The target is a galectin from Euarchontoglires.

Target sequence: MSEKFEITNMDMRAGTSLKLKGKIDDNCDGFVINLGQGTDKLGLHFNPRFKESTIVCNSRDGSQWGREQRENHLCFSPGSEVKLTMTFEGDKFKVKLPDGHELTFPNRLGHSHLSYLGVQGGFSISSFKFEE

Starting binder sequence: EEEYLVEYEDEDYYVVIRRVGGRIWVRIVIPPVRDPDEADQERTVTVRVQLRNGRTVTVRQLVPGSARRQTFELEFIDLSEEEEEEEQ

The predicted pose of the binder on its target:
């Protein structure tokens, strides 16, 4: 399997935040955090890419990716410990980066709740917490 | 108000689950690798958390080998307490 960390059949509702803490692997090209209803129903695909110095966000419905949204603000690097806060606001997702910068991504698929979280690539989670 | 769930143990790891009201705390404890030559060996840890309505939340984690004990902390909100009354 490609996921290093997976949660299935969870019930993350609008107004809920998720805090993730972990370490970015040395010498990795990037990592992915997916939120949605399953691997084929991603409301948010959050993909920092270190070679491109960019965070790429997208959605996925079945085998179909949506239009990429790119953010050039990348405040963390391979080998560092990172804390991320992801909030589902119902109409959009919000991601707070370690330095306080926030990015947003629309809820294109219209999810009323999120049942799936997956983590891929060079990010090793050490803690995970829901907050209201 | 506090509730404690039964501890689940496996030879490669053990899990402590504590439930207090609508919150569930899960601690996964993974012992150090006894053989240093196995430090890069990954293991799959699976934890199943049953919510009050019978729904099972599954957490799967690949854990690298380590000479140190590893501890993972997870916290869930169980909003399912009210599903028993939704339409019936």
């Amino acid at each position: 399997m490609s996921e290093k960390f997976e949660i299935t059949n969870m019930d993350m509702r609008a107004g809920t935040s998720l805090k993730l803490k972990g370490k970015i692997d040395d010498n990795c090209d990037g990592f992915v955090i997916n939120l949605g209803q399953g691997t084929d129903k991603l409301g948010l695909h959050f993909n920092p890419r270190f070679k491109e110095s960019t965070i790429v966000c997208n959605s996925r419905d079945g085998s179909q990716w949506g239009r990429e949204q790119r953010e050039n603000h990348l405040c963390f690097s391979p080998g560092s410990e990172v804390k991320l806060t992801m909030t589902f606001e119902g109409d959009k997702f919000k991601v707070k980066l370690p330095d306080g910068h926030e990015l947003t991504f629309p809820n294109r698929l219209g999810h009323s709740h999120l049942s799936y979280l997956g983590v891929q690539g060079g990010f090793s989670i050490s803690s995970f917490k829901f907050e209201e | 108000e506090e509730e404690y769930l039964v501890e689940y143990e496996d030879e490669d790891y053990y899990v402590v689950i504590r439930r207090v009201g609508g919150r569930i705390w899960v601690r996964i404890v993974i012992p150090p690798v006894r053989d240093p030559d196995e430090a890069d060996q990954e293991r799959t840890v699976t934890v199943r958390v049953q919510l009050r309505n019978g729904r099972t939340v599954t957490v799967r984690q690949l854990v690298p080998g380590s000479a140190r004990r590893q501890t993972f902390e997870l916290e869930f909100i169980d909003l399912s307490e009210e599903e028993e009354e939704e339409e019936q």

All structures here are computed models of the binder with its target, and every binding outcome is a prediction drawn from them, not a measurement.

The first trial makes Val57Asn + Glu75Lys + Ile77Phe in the binder, and predicted affinity decreases sharply. Originally, Val57 on strand 5 rests against target Met10. On strand 6, Glu75 pairs its backbone with target Phe128 and Phe130 and lies against Lys129, while Ile77 touches target Phe130 and Glu132. The variant has no reliable pose, so explanations are tentative: a lysine beside Lys129 may be repelled, and asparagine is a poor partner for methionine. The starting sequence remains the working design.

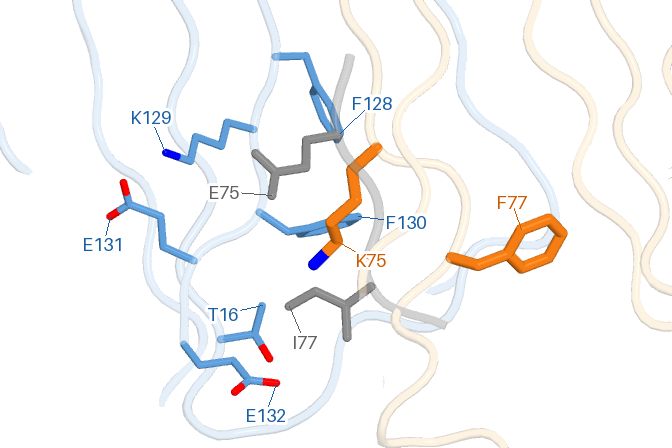
Glu75Lys and Ile77Phe overlaid on the earlier pose near target Phe128, Lys129 and Phe130, with old side chains gray, new ones orange and target residues blue. Dashes in these pictures mark polar contacts in a single prediction; some don't hold up in repeat predictions, and the text doesn't count them.

Leu62Asn + Phe72Tyr + Glu75Asp is expected to hurt. Asn62, on strand 5, keeps its backbone pairing with target Lys4 but trades packing on Met1 for a hydrogen bond to the Glu3 backbone. On strand 6, Tyr72 loses the phenylalanine's contacts with target Ile125 and Ser126, and Asp75 no longer pairs with target Phe130. Any of these losses could contribute.

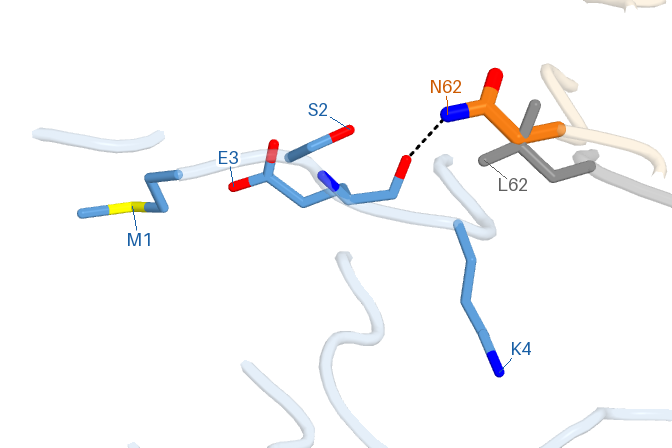
Leu62Asn beside target Met1 through Lys4.

With Phe76Ala + Ile77Asp, predicted affinity decreases greatly. Binder Phe76 normally reaches from strand 6 into a hydrophobic cluster of target Ile7, Phe128 and Phe130. Neither new residue holds a steady contact, and binder Glu75 loses its backbone bond to target Phe130. Stripping nonpolar surface from this patch is the likely cost.

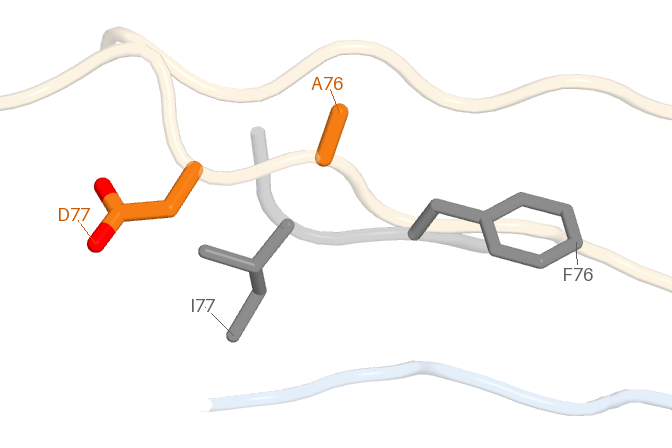
Phe76Ala and Ile77Asp, with the old binder overlaid on the new pose.

Next, Arg55Met + Val57Thr + Glu73Asp leaves predicted affinity about level, and the working design stands. On strand 5, Met55 still touches target Asn9 but cannot make the arginine's hydrogen bond. Thr57 adds a bond to the Asn9 backbone, perhaps compensating, and stays against target Met10. On strand 6, Asp73 retains the backbone pairing with target Ser126 and Phe128, which does not directly involve its side chain.

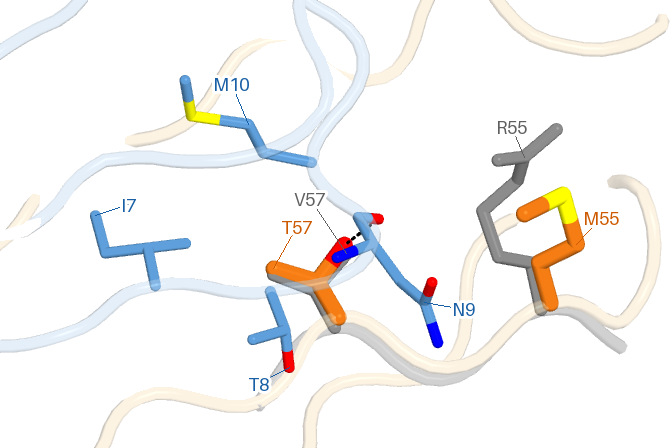
Arg55Met and Val57Thr near target Asn9 and Met10.

Gln61Asp + Leu62Ala + Phe76Asn is expected to hurt badly. On strand 5, Asp61 still touches target Phe5 but loses the glutamine's hydrogen bond to the Ile125 backbone, and the shorter Ala62 gives up target Met1. Asn76 makes no lasting contact with the hydrophobic cluster. A polar group probably suits that site poorly, although all three substitutions remove something.

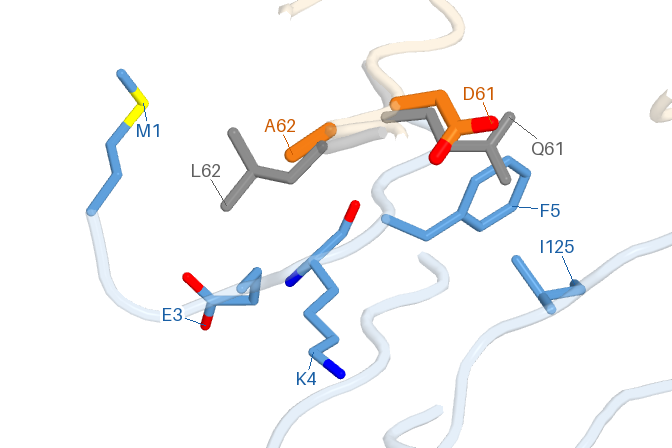
Gln61Asp and Leu62Ala near target Met1, Lys4, Phe5 and Ile125.

A steep decrease in predicted affinity follows Arg60Pro + Gln61Ile + Phe72Tyr. No dependable complex emerges, so only the old contacts can guide us. Binder Arg60, on strand 5, forms both a salt bridge and a backbone pairing with target Glu6. Proline has neither the charge nor a backbone NH, making it a plausible cause, though the changes beside target Phe5 and Ile125 may matter too.

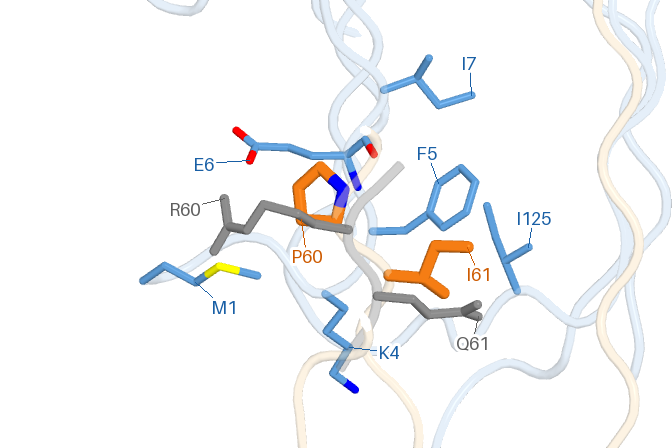
Arg60Pro and Gln61Ile overlaid on the earlier pose near target Phe5, Glu6 and Ile125.

Under Arg55Gln + Val59His + Phe72Thr, predicted affinity decreases markedly, again without a trustworthy pose. Binder Val59, on strand 5, had packed against target Phe5 and Ile7, where a larger, more polar histidine may fit badly. Threonine offers target Ile125 less surface than phenylalanine does, and Gln55 may not reproduce the bond to target Asn9.

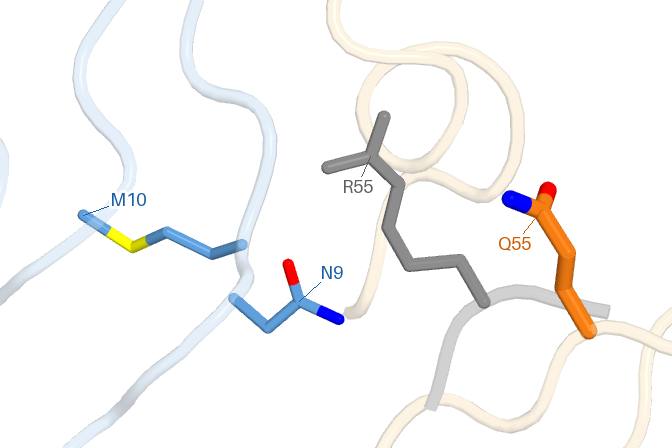
Arg55Gln overlaid on the earlier pose beside target Asn9 and Met10.

Val6Gly + Val57Ile increases predicted affinity and becomes the working design. Binder position 6, on strand 1, has no steady target contact before or after. Ile57 meets target Met10 as valine did, and its extra carbon may fill that space better. The contacts do not settle the matter, however: binder Val59 and Leu79 actually lose their packing on target Ile7 and Arg13, respectively.

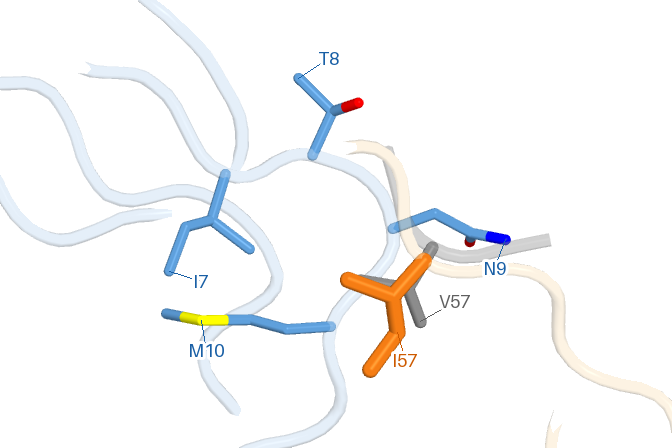
Val57Ile beside target Ile7 through Met10.

Glu73Thr + Glu75Tyr is expected to hurt considerably. In the working design, binder Glu75 forms a salt bridge with target Lys129. Tyr75 lies against Ser127 and Lys129 but cannot supply that charge, and Thr73 only grazes target Ser126 and Ser127. Both positions lose their backbone pairing, which suggests that strand 6 is coming away from the target.

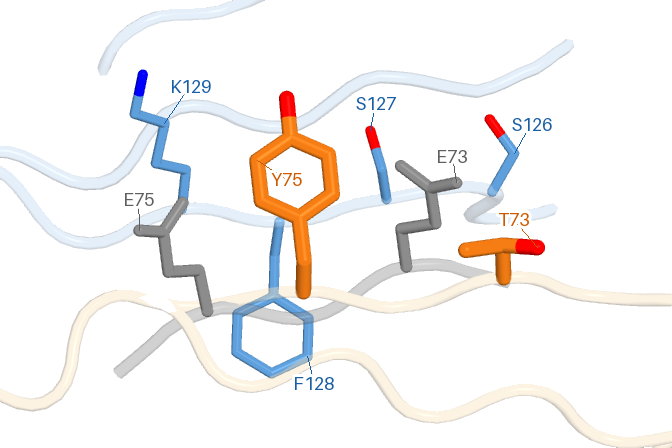
Glu73Thr and Glu75Tyr facing target Ser126 through Lys129.

For Ile57Val + Glu75Thr, the decrease in predicted affinity is also large. Val57 still touches target Met10. Thr75 keeps the backbone bond to target Phe130 but loses both Phe128 and Lys129. Since valine merely restores the starting residue, the missing glutamate seems the likelier cause: its long, acidic side chain suits the neighboring lysine.

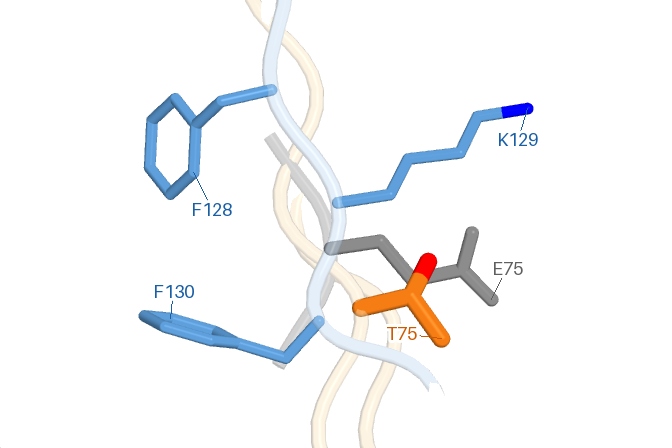
Glu75Thr beside target Phe128, Lys129 and Phe130.

Predicted affinity increases with Gln61Ile + Gln70Arg + Ile77Pro, and all three are carried forward. Ile61 keeps a nonpolar contact with target Phe5 but gives up the hydrogen bond to the Ile125 backbone. Arg70, at a strand 6 position that had no steady contact, now supplies a bond to that backbone and a salt bridge to target Glu3. Pro77 stays on target Phe130 while leaving Glu132. Elsewhere, binder Glu42 and Pro64 gain contact with target Met1, and Pro64 with Glu3. The benefit may come from this broader hold on the target's N-terminus. Ile61 is evidently tolerable here, which points toward its companions in the earlier Arg60Pro variant.

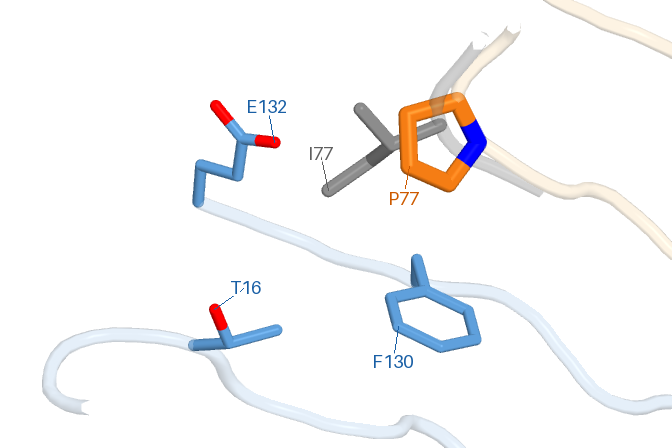
Ile77Pro near target Thr16, Phe130 and Glu132.

Val49Ile + Glu87Ile has little effect on predicted affinity and is not kept. Neither binder position, on strand 4 and in the helix respectively, makes steady contact with the target before or after.

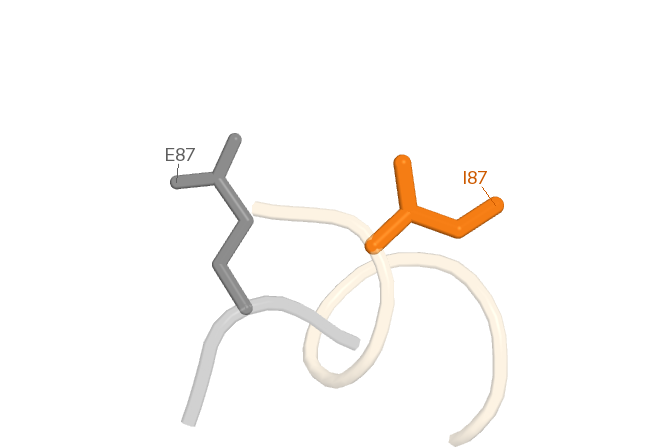
Glu87Ile, with the old binder overlaid on the new pose.

The combination Arg23Glu + Pro64Asn + Phe76Asn decreases predicted affinity severely and yields no credible pose. Binder Arg23, on strand 3, had donated a hydrogen bond to the backbone of target Phe130, which glutamate cannot do. Pro64, in a loop, had rested on target Met1, Ser2 and Glu3, and Phe76 on the hydrophobic cluster. With several anchors altered together, the blame cannot be divided.

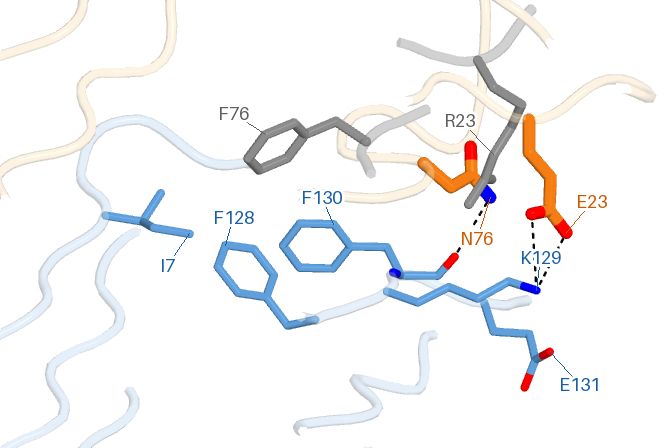
Arg23Glu and Phe76Asn overlaid on the earlier pose near target Ile7, Phe128 and Phe130.

Ile17Val + Pro31Arg is expected to make no real difference, and the working design is unchanged. These binder positions, on strand 2 and in a loop, stay clear of the target with either residue.

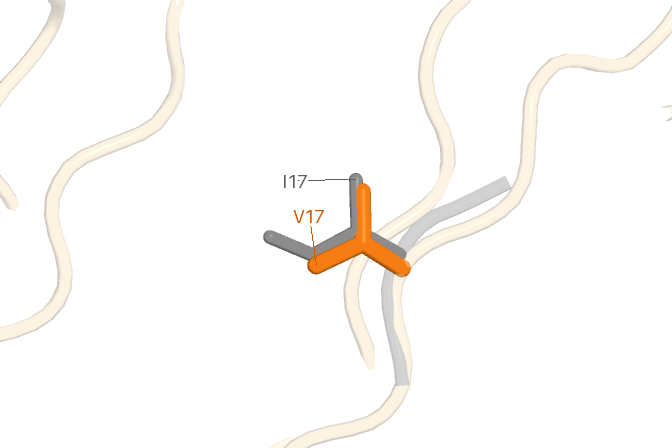
Ile17Val, with no target residue close enough to show.

Leu62Ala + Glu73Pro + Phe76Tyr brings a large decrease in predicted affinity. Ala62 retains its backbone pairing with target Lys4 but no longer packs against it. Pro73 loses the pairing with target Ser126 and Phe128, as one might expect of a residue without a backbone NH. Tyr76 also loses contact, either because its hydroxyl suits the hydrophobic cluster poorly or because the proline disturbs the strand.

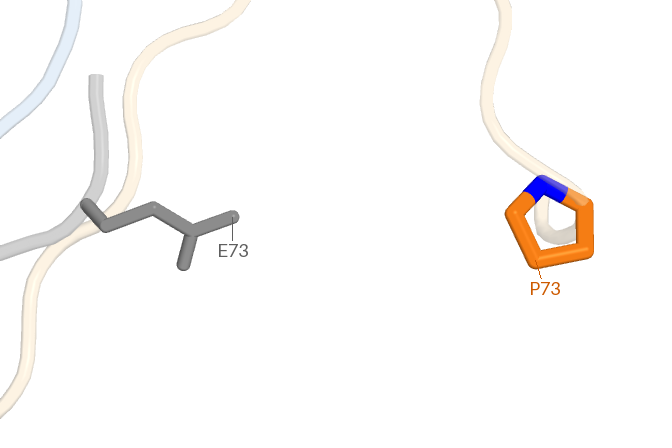
Glu73Pro, with the old binder overlaid on the new pose.

Ile61Leu + Glu73Gln + Phe76Trp is expected to hurt. Leu61 still meets target Phe5, and Gln73 preserves the backbone pairing. Trp76 touches target Phe128 and Phe130 but misses Ile7, suggesting that the bigger ring fits less well. Binder Glu42 and Pro64 also lose their contacts with the target's N-terminus.

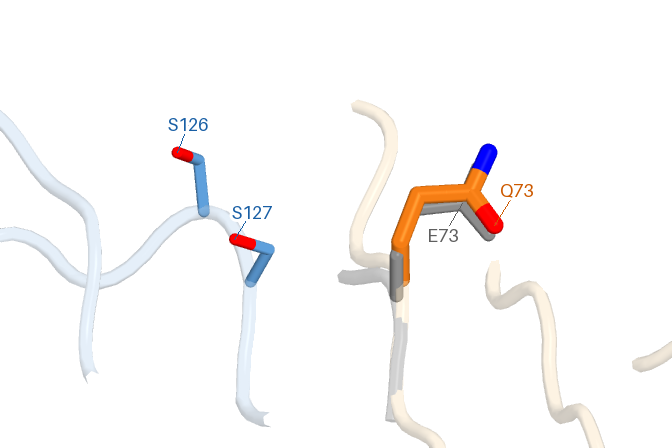
Glu73Gln beside target Ser126 and Ser127.

After Arg70Gln + Leu79Lys, predicted affinity is essentially unchanged, and neither substitution is adopted. Gln70 loses the bonds to target Glu3 and Ile125, the loop residue Lys79 loses leucine's contact with target Asp11, and binder Glu42 and Pro64 release the target's N-terminus. The contacts do not explain why this costs so little, and the result cautions against crediting Arg70 with the earlier gain.

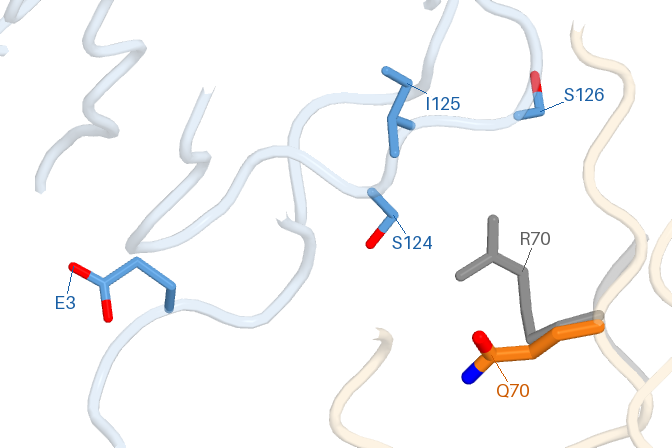
Arg70Gln near target Glu3 and Ser124 through Ser126.

Glu1Ser + Tyr4Leu + Thr56Ile is expected to help, and enters the working design. Binder positions 1 and 4, at the chain's start and on strand 1, make no steady target contact. Ile56, on strand 5, keeps threonine's backbone hydrogen bond to target Asn9. An effect on the binder's own fold is possible, but the contacts reveal no reason for the gain.

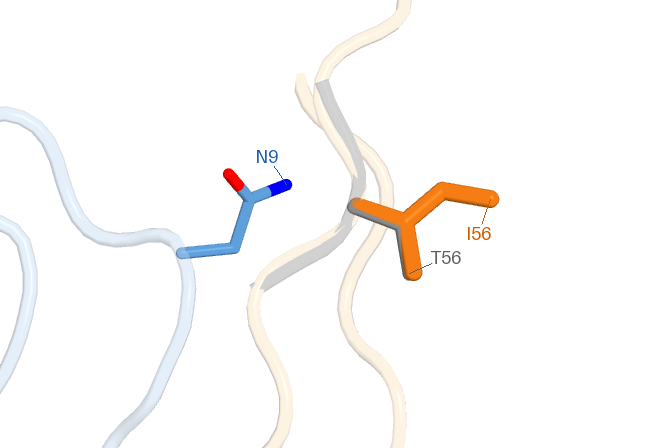
Thr56Ile beside target Asn9.

This last variant is the best overall, with a confidently modeled interface and much higher predicted affinity than the start. It carries Glu1Ser + Tyr4Leu + Val6Gly + Thr56Ile + Val57Ile + Gln61Ile + Gln70Arg + Ile77Pro.

Final binder sequence: SEELLGEYEDEDYYVVIRRVGGRIWVRIVIPPVRDPDEADQERTVTVRVQLRNGRIITVRILVPGSARRRTFELEFPDLSEEEEEEEQ

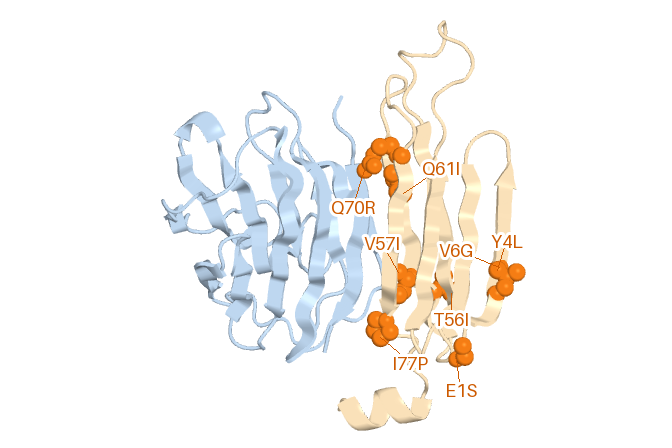
The final complex, with the target pale blue, the binder pale orange and side chains that differ from the start as orange spheres.

The predictions favor a binder that pairs with two target strands: binder positions 58, 60 and 62 with target Thr8, Glu6 and Lys4, and binder positions 73 and 75 with target Ser126, Phe128 and Phe130. Between them, the models favor nonpolar side chains: Ile57 against target Met10, binder Val59, Ile61, Phe72 and Leu74 around target Phe5, and binder Phe76 against target Ile7, Phe128 and Phe130. At the margins, the favored design places Glu75 by target Lys129, Arg60 by target Glu6 and Arg23 by the target Phe130 backbone, with Leu62 covering target Lys4. Binder positions 55, 70 and 77 appear more forgiving, and position 73 tolerates aspartate.

The predictions argue against proline at the paired positions 60 and 73, small or polar residues in the hydrophobic center, and replacing Phe72, Glu75 or Phe76, even with close relatives. Because the substitutions came in groups, these are patterns across variants, and no single residue's contribution is established.